# Designing a minibinder against a Clostridia DUF1667 protein

An arginine stands out on one strand of this site, placing a positive charge beside a run of small serine, threonine and valine side chains. The target is a DUF1667 domain-containing protein from Clostridia, and the binder is a helical miniprotein of 79 residues.

Target sequence: MTEVKELTCISCPLGCGLTVTLEGKEVVKVEGNTCPKGKAYGEKEVTDPTRIVTSSVRVKGGILPVVSVKTASDIPKGKIAECSRALKAVELQAPVQIGEVVLKNVCNTGVDMIATRNVRAKTS

Starting binder: GIERLKKIFEKILKNRDDEKIEEFKNIAAELLVGKDEEAIDLFMDIIVIINENEEFSDEIRQELQDKFQKLIDKLEENS

Computed backbone of the complex, before any changes:
Amino acid sequence: MTEVKELTCISCPLGCGLTVTLEGKEVVKVEGNTCPKGKAYGEKEVTDPTRIVTSSVRVKGGILPVVSVKTASDIPKGKIAECSRALKAVELQAPVQIGEVVLKNVCNTGVDMIATRNVRAKTS
Amino acid sequence: GIERLKKIFEKILKNRDDEKIEEFKNIAAELLVGKDEEAIDLFMDIIVIINENEEFSDEIRQELQDKFQKLIDKLEENS
């Protein structure tokens, strides 16, 4: 089964419009790139897209009721929704420090979620 | 309050209209100052919706996350 996908390349400032042709799960060609990195980007994006995920988790006893978090590195794009849902069950106890691991090996990605802000504990 | 926030958020997703973003922030601020559990749950749900939306670029997704964090941070500094 032949599929055609359209992308914008982010490998260079030109933002080339790419056309990627697949047969089944295999990339058979990439068109529209102006440099070799555009071809590689097109191949990876349609076969193994990965992203940094930003989200939030609940904080107990803090001056804020939530804190921002992110994945320490890229995770598969198909895991973003599962990752976000898993974080809804997490509740941290204030204080929270930047870089603190809030969930290890999120959704079996091998990547940790870390806090991106400090949240002080309430003074009362 | 909560249903109104949901409707405004949907409009923001379509247009990112600055006026609607400001309206959202004002209503959300009142609810989160009270530490309303339903408002906190909605905030968490919105984060998931932003992350699940395949039509968002990474830039738009990060912009929305940043706006929500700046709102909450300023509210707690004023409490």
């Amino acid at each position: 089964m032949t599929e055609v996908k359209e992308l914008t390349c982010i490998s260079c400032p030109l933002g080339c419009g790419l056309t990627v042709t697949l047969e089944g799960k295999e990339v058979v060609k990439v068109e529209g790139n102006t440099c070799p990195k555009g071809k590689a980007y097109g191949e990876k994006e349609v076969t193994d897209p990965t992203r940094i995920v930003t989200s939030s988790v609940r904080v107990k006893g803090g001056i804020l009721p939530v804190v921002s978090v992110k994945t320490a590195s890229d995770i598969p794009k198909g895991k973003i929704a599962e990752c976000s849902r898993a974080l809804k069950a997490v509740e941290l106890q204030a204080p929270v420090q930047i870089g603190e691991v809030v969930l290890k090996n999120v959704c079996n990605t091998g990547v940790d979620m870390i806090a991106t802000r400090n949240v002080r504990a309430k003074t009362s | 309050g909560i249903e109104r926030l949901k409707k405004i958020f949907e409009k923001i997703l379509k247009n990112r209209d600055d006026e609607k973003i400001e309206e959202f922030k004002n209503i959300a601020a009142e609810l989160l100052v009270g530490k309303d559990e339903e408002a906190i749950d909605l905030f968490m749900d919105i984060i998931v919706i932003i992350n699940e939306n395949e039509e968002f670029s990474d830039e738009i997704r990060q912009e929305l996350q940043d706006k929500f964090q700046k709102l909450i941070d300023k509210l707690e500094e004023n409490s």

The starting binder meets the target mainly through helices 3 and 4, with helix 3 lying along target residues Thr54 to Arg58. All structures and binding effects here are computed predictions, and none is an experimental measurement. Each trial modifies the running best, initially the starting binder, and is compared with it.

1. What does Q62N do to helix 4, where binder Gln62 only grazes target Thr54? Computed binding is about the same, and the change is not kept. The shorter Asn62 makes no lasting contact, so the original touch probably contributes little.

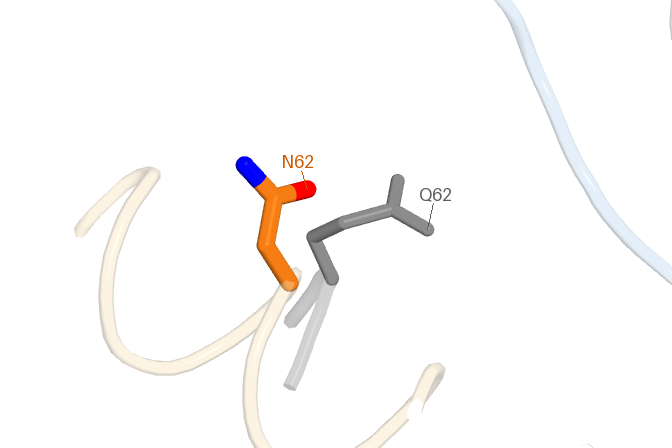
Q62N, with the old binder laid onto the new pose, the old side chain gray and the new one orange; target residues, blue in close-ups, are too distant to appear here. Here and below, any dashes link polar atoms that lie close in one sampled model; some don't hold up in repeat predictions, and the text doesn't count them.

2. Binder Met44, on helix 3, rests against target Ser56 and Val57; how does M44D fare? It brings a large predicted loss and is dropped. The binder has no reliable placement, plausibly because a short, charged aspartate is costly to bury where a nonpolar side chain covered the strand.

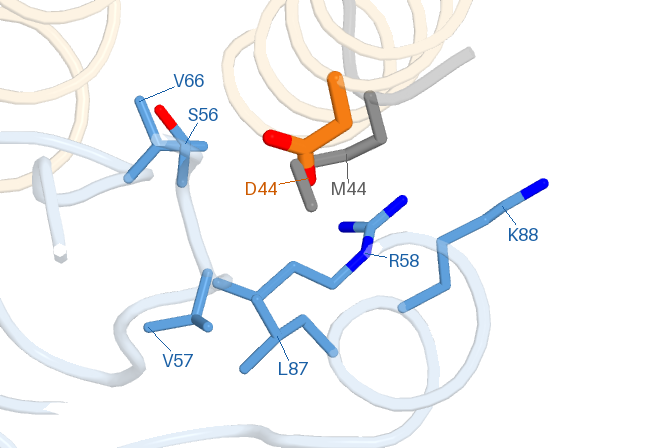
M44D, laid onto the earlier pose, near target Ser56, Val57, Arg58 and Val66.

3. What follows from I40K/E52Q/E76D? On binder helix 3, Ile40 lies against target Arg58 and Pro65, while Glu52 touches target Ala81 and pairs with Arg85; on helix 4, Glu76 meets target Ile63 and Leu64. Computed binding goes down sharply, and the set is discarded. No dependable pose emerges. A lysine near target Arg58 may be repelled, and glutamine cannot keep the salt bridge, but the effects cannot be separated.

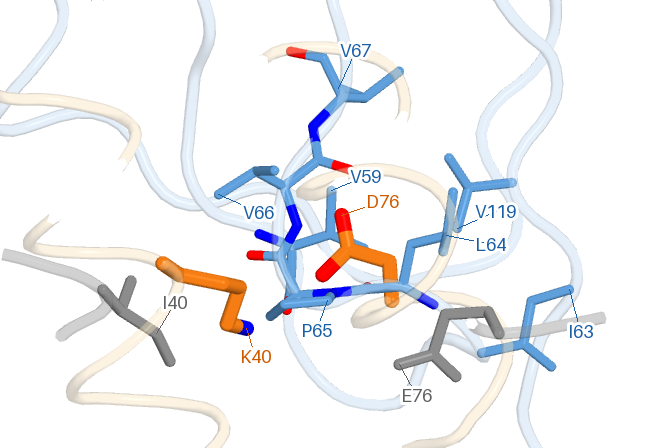
E76D and I40K, laid onto the earlier pose, near target Ile63, Leu64, Pro65 and Val66.

4. How does K35N/D41F/Q69I compare? Binder loop residue Lys35 sits near the like-charged target Lys122, binder Asp41 on helix 3 pairs with target Arg58, and binder Gln69 on helix 4 hydrogen-bonds to target Ser56 and touches Ser68. The variant is a poorer predicted binder and is set aside. Its placement is uncertain; the loss of polar partners may outweigh any relief from repulsion.

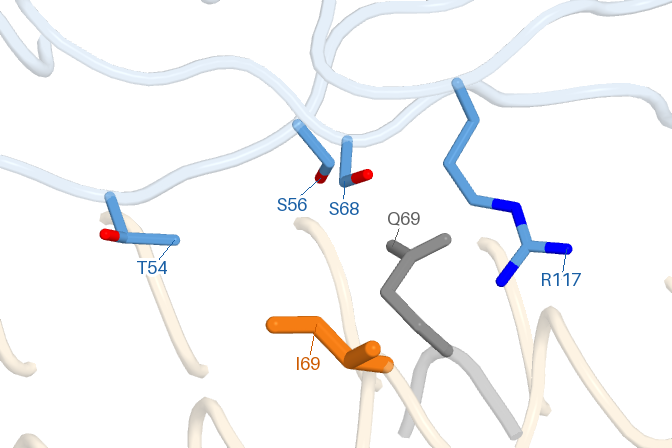
Q69I with target Thr54, Ser56, Ser68 and Arg117.

5. Binder Asp45, on helix 3, forms a salt bridge with target Lys88; what happens with D45A? The predicted loss is large, so aspartate stays. The complex cannot be modelled with confidence. Since alanine cannot pair with lysine, this lone change suggests that the bridge helps hold the starting pose.

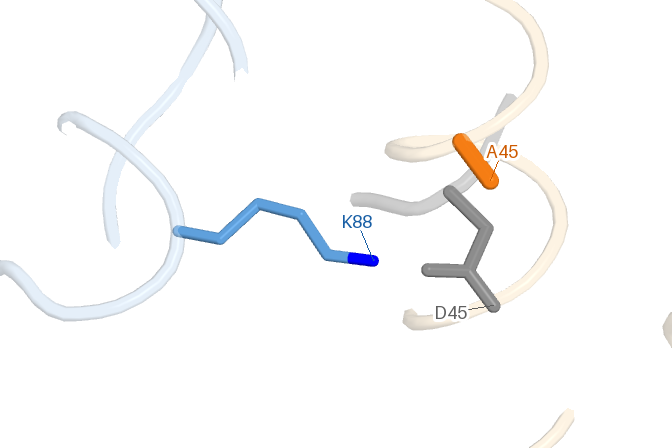
D45A with target Lys88.

6. Does R4K matter, given that binder Arg4, on helix 1, has no stable contact with the target? The prediction hardly moves, and the running best stands. Lys4 also makes no steady contact, and keeping the charge away from the interface presumably disturbs little.

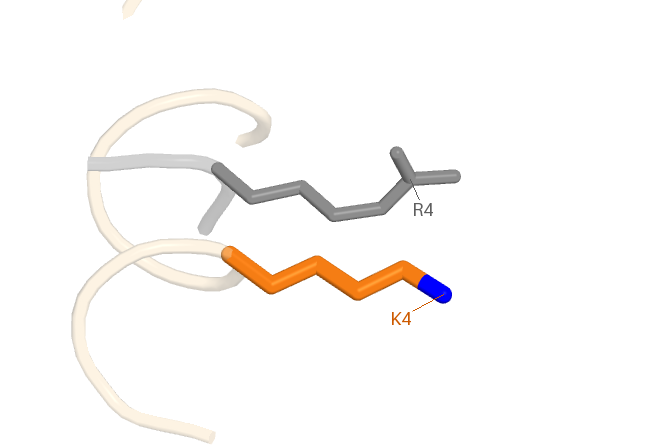
R4K, with no target residue near enough to show.

7. What about E55D, at a binder loop glutamate with no regular target partner? Computed binding stays about level, and the change is not adopted. Asp55 finds no partner either. Elsewhere, binder Phe43 meets target Ser56 and binder Gln65 hydrogen-bonds to target Thr54, so added contacts need not mean a better prediction.

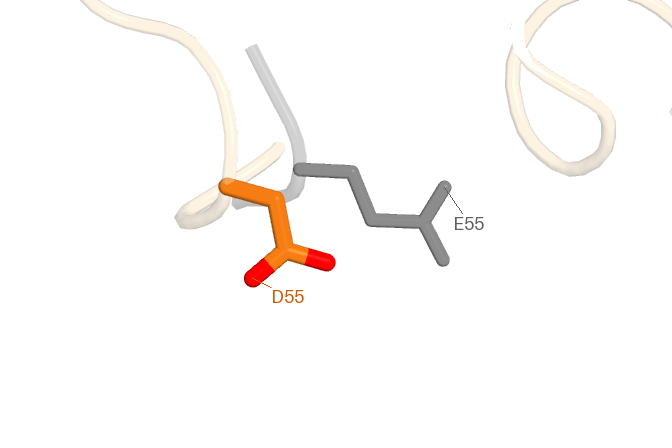
E55D, with no target residue within drawing range.

8. What happens when M44F puts an aromatic ring where binder Met44 touches target Ser56 and Val57? Computed binding goes up greatly, and this becomes the running best. Phe44 keeps those partners and also reaches target Arg58 and Val66, probably because a broad, rigid ring covers this surface more fully. The pose shifts and brings in helix 2: binder Lys25 hydrogen-bonds to the backbone of target Ser55, and binder Asn26 to target Arg117. Binder loop residue Val33 also settles against target Leu64.

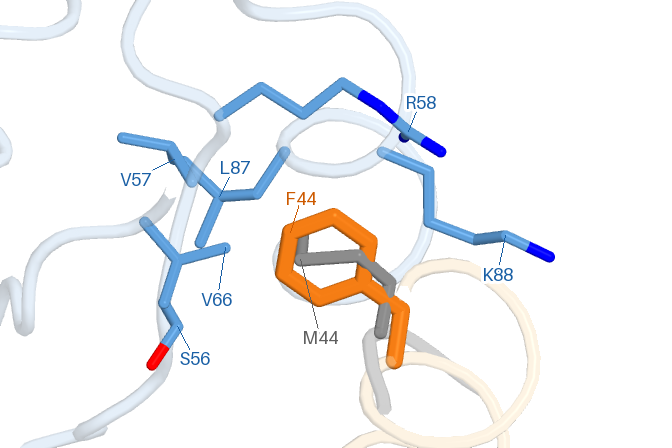
M44F among target Ser56, Val57, Arg58 and Val66.

9. Binder Asp18, on helix 2, makes no persistent target contact; what does lengthening it through D18E do? Predicted binding is essentially unchanged, and the change is not retained. Glu18 just brushes target Thr54, apparently too lightly to matter in this setting.

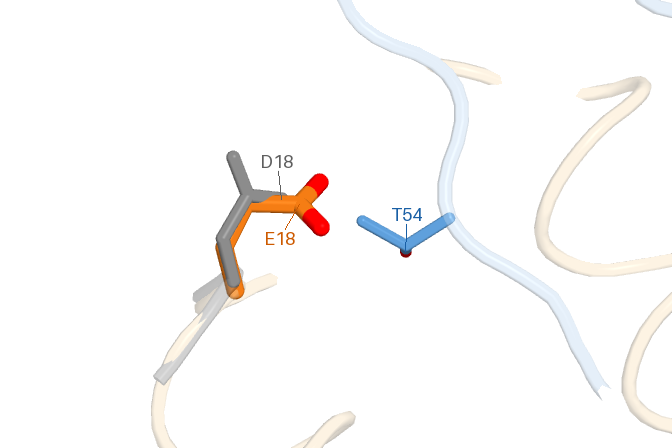
D18E with target Thr54.

10. How does N26R fare on helix 2, where binder Asn26 lies against target Arg117 and hydrogen-bonds to it? The prediction is roughly a tie, so Asn26 remains. Arg26 gives up the bond and brings like charges together. These contacts do not explain the absence of a penalty.

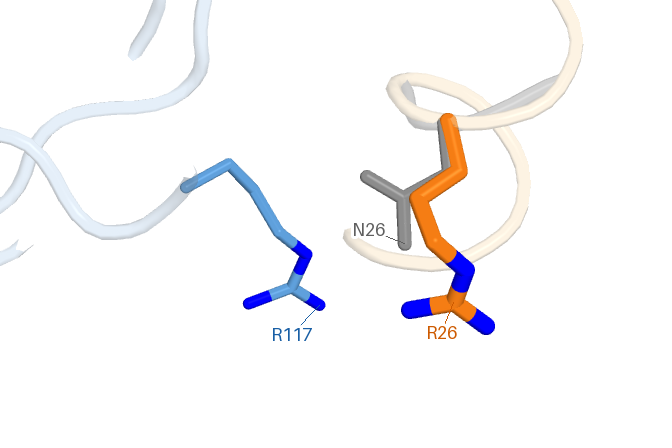
N26R with target Arg117.

11. What is the effect of E22L/V48D/E54D? Binder Glu22 on helix 2 hydrogen-bonds to target Ser68, binder Val48 on helix 3 touches target Lys88, and binder loop residue Glu54 pairs with target Arg51 and Lys77. The result is a predicted loss, and the set is dropped. Asp54 keeps the salt bridges and Asp48 gains one to target Lys88, but Leu22 only skims target Ser68, and binder Glu52 loses target Arg85. The polar contacts given up may outweigh those gained.

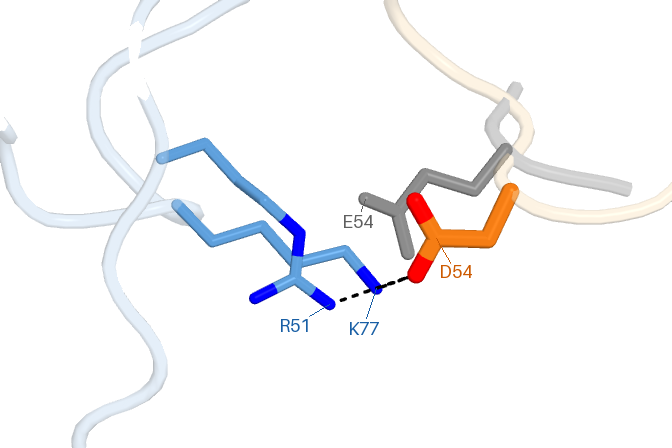
E54D with target Arg51 and Lys77.

12. What does E30K/L32K/E54L do? On binder helix 2, Glu30 grazes target Leu64 and Leu32 rests on target Val66, while binder Glu54 bridges to target Arg51 and Lys77. This is a far poorer predicted binder and is not kept. No trustworthy pose is found. Every change makes the binder more positive, which probably suits this basic site badly, and a nonpolar partner for target Val66 is also removed.

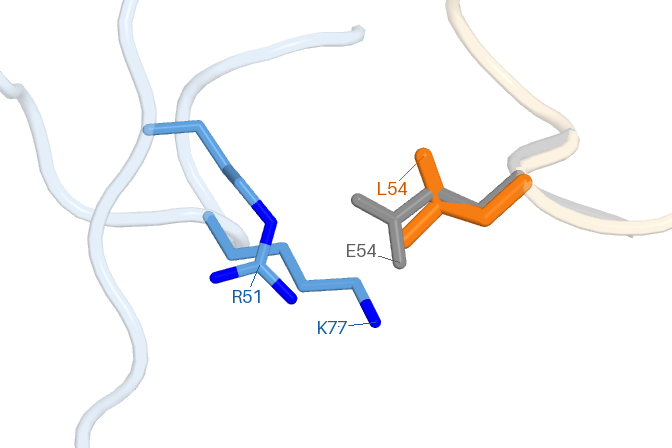
E54L, laid onto the earlier pose, near target Arg51 and Lys77.

13. What follows from D18E/K25N/E54D? Binder Asp18 has no steady partner, binder Lys25 on helix 2 hydrogen-bonds to target Ser68 and the Ser55 backbone, and binder Glu54 pairs with target Arg51 and Lys77. The set gives a predicted gain and becomes the running best. Glu18 touches target Ile52 and hydrogen-bonds to Thr54. Binder Asn25 preserves the lysine's bonds while nestling against target Ser68, and binder Asp54 keeps the bridges while pressing on target Lys77. Shorter side chains at 25 and 54 may allow a closer fit. No single change earns the credit: D18E alone is neutral, and the others are never isolated.

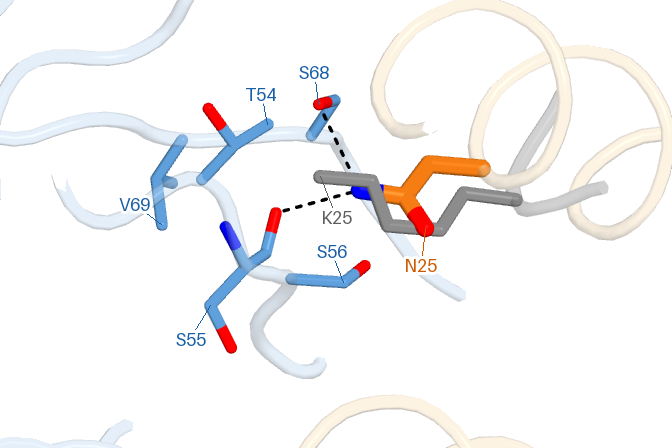
K25N with target Thr54, Ser55, Ser56 and Ser68.

14. How does E37Q/F44L/D54Q compare? Binder Glu37 on helix 3 pairs with target Arg58, binder Phe44 covers target Ser56 to Arg58 and Val66, and binder Asp54 bridges to target Arg51 and Lys77. Computed binding goes down steeply, leaving the running best in place. Gln37 scarcely reaches target Arg58, Leu44 misses target Val66, and Gln54 has no lasting contact. Lost charge pairing and reduced coverage could both contribute.

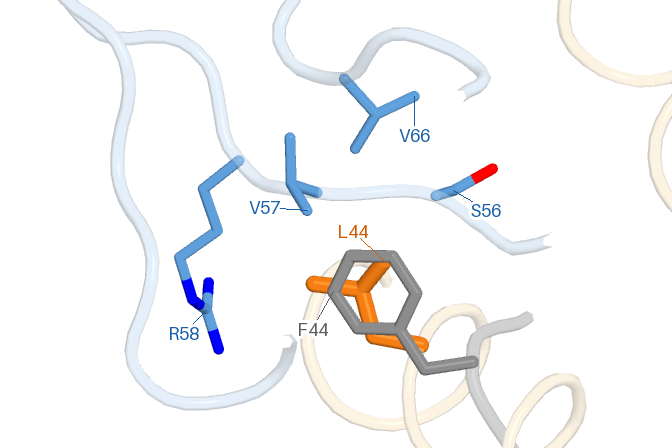
F44L with target Ser56, Val57, Arg58 and Val66.

15. What comes of E22Y/N26W/D41E? Binder Glu22 now hydrogen-bonds to target Thr116, the backbone of binder Asn26 bonds to target Arg117, and binder Asp41 pairs with target Arg58. The variant is a poorer predicted binder and is discarded. Tyr22 lies against target Thr54 and Thr116, and Trp26 against target Arg117, but Glu41 loses the salt bridge and binder Asn25 lets go of target Ser68. The aromatic packing seems not to repay the disturbed polar contacts.

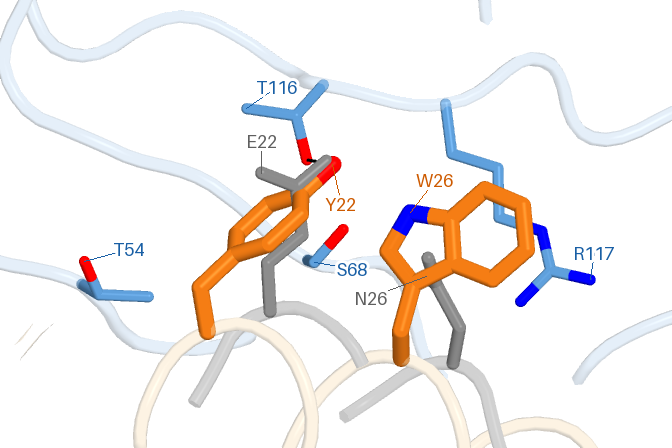
E22Y and N26W with target Thr54, Ser68, Thr116 and Arg117.

16. What does A29F/D41W/D54E bring? Binder Ala29 on helix 2 lightly touches target Leu64 to Val66 and Arg117, binder Asp41 pairs with target Arg58, and binder Asp54 with target Arg51 and Lys77. A large predicted loss rules the set out. The pose is unresolved. Because glutamate at 54 forms the same bridges in an earlier running best, crowding by the new rings and removal of the acid at 41 are likelier causes.

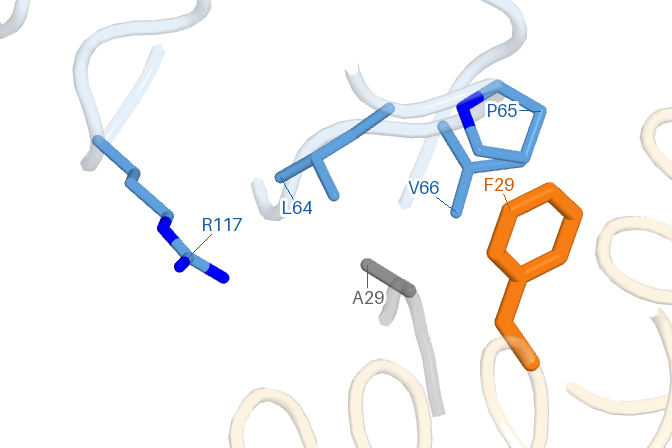
A29F, laid onto the earlier pose, near target Leu64, Pro65, Val66 and Arg117.

17. How does I40V/F44M/D54P fare? Binder Ile40 skims target Arg58, Pro65 and Val66, binder Phe44 spans target Ser56 to Arg58 and Val66, and binder Asp54 holds target Arg51 and Lys77. Computed binding goes far down, and the set is dropped. In a shifted pose, Val40 rests on target Arg58 and Pro65, but Met44 reaches only target Ser56 and Val57, and Pro54 has no steady partner. Binder Glu18 and Ile21 also leave target Thr54. Removing the ring and the loop's charge together probably loosens the fit.

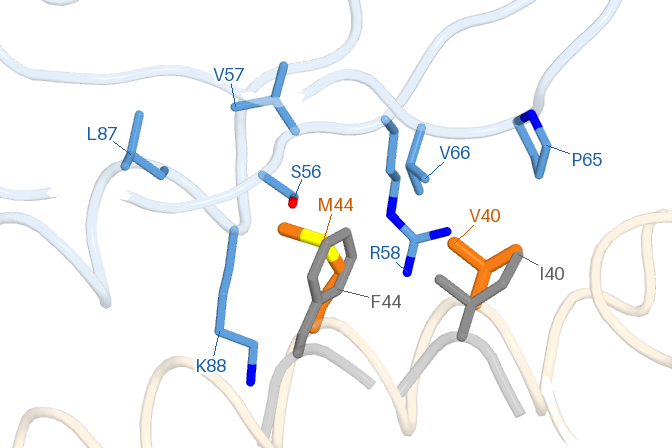
F44M and I40V with target Ser56, Val57, Arg58, Pro65 and Val66.

18. Binder Ile47, on helix 3, sits against target Ser55; what does I47Y do? It makes a far poorer predicted binder, so isoleucine stays. Tyr47 still touches target Ser55, but binder Asn25 trades its bonds to target Ser55 and Ser68 for one to Ser56, and binder Glu18 leaves target Ile52. The larger side chain appears to disturb the seating of helix 2.

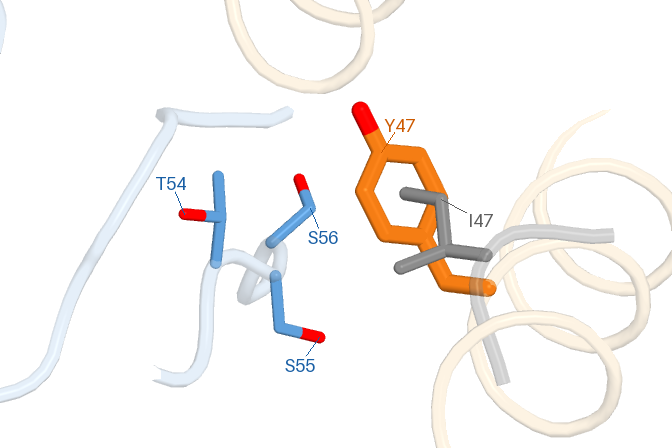
I47Y with target Thr54, Ser55 and Ser56.

19. What happens with Q65M on helix 4, where binder Gln65 has no consistent target contact? The predicted loss is large, and glutamine is retained. The variant cannot be placed reliably, and the contacts do not explain why.

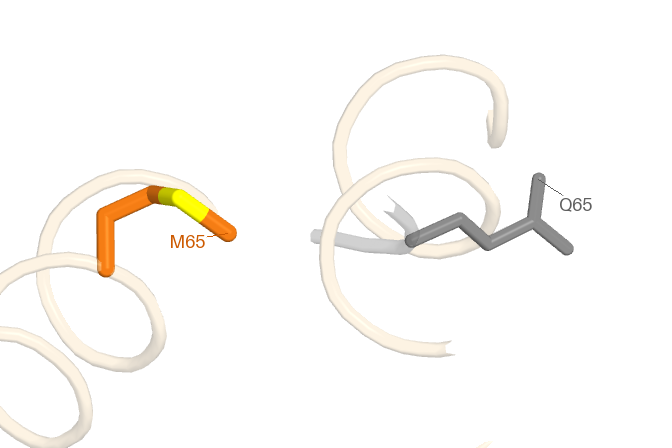
Q65M, laid onto the earlier pose, with no target residue close enough to show.

The best design overall comes from trial 13. It carries D18E/K25N/M44F/E54D and is a far better predicted binder than the start, with a confidently modelled interface.

Final binder: GIERLKKIFEKILKNRDEEKIEEFNNIAAELLVGKDEEAIDLFFDIIVIINENDEFSDEIRQELQDKFQKLIDKLEENS

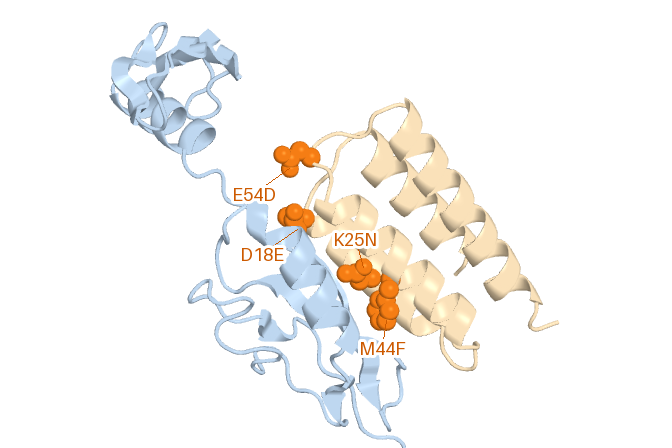
The final complex, with the target pale blue, the binder pale orange and the side chains that differ from the start as orange spheres.

The predictions favor a nonpolar center on binder helix 3. Phenylalanine at 44, covering target Ser56 to Arg58 and Val66, is the only change that gives a predicted gain by itself. Binder Phe43 and Ile47 flank it, against target Ser56 and Val66 and against target Ser55, respectively.

Around this center, they favor acids facing the target's positive charges: binder Glu37 and Asp41 at target Arg58, binder Asp54 at target Arg51 and Lys77, and binder Glu30 at target Arg117. Polar side chains line the strands, with binder Asn25 bonding to target Ser55 and Ser68, and binder Glu18 and Asn51 to target Thr54. These preferences rest on modelled contacts and mostly on combined changes, so each is less certain individually.

The predictions disfavor aspartate at binder position 44 and tyrosine at 47, along with combinations that strip interface acids or add large rings at 22, 26, 29 or 41. They also favor keeping binder Asp45 and Gln65: neither has a steady contact in the final interface, yet the single change tried at each brings a large predicted loss.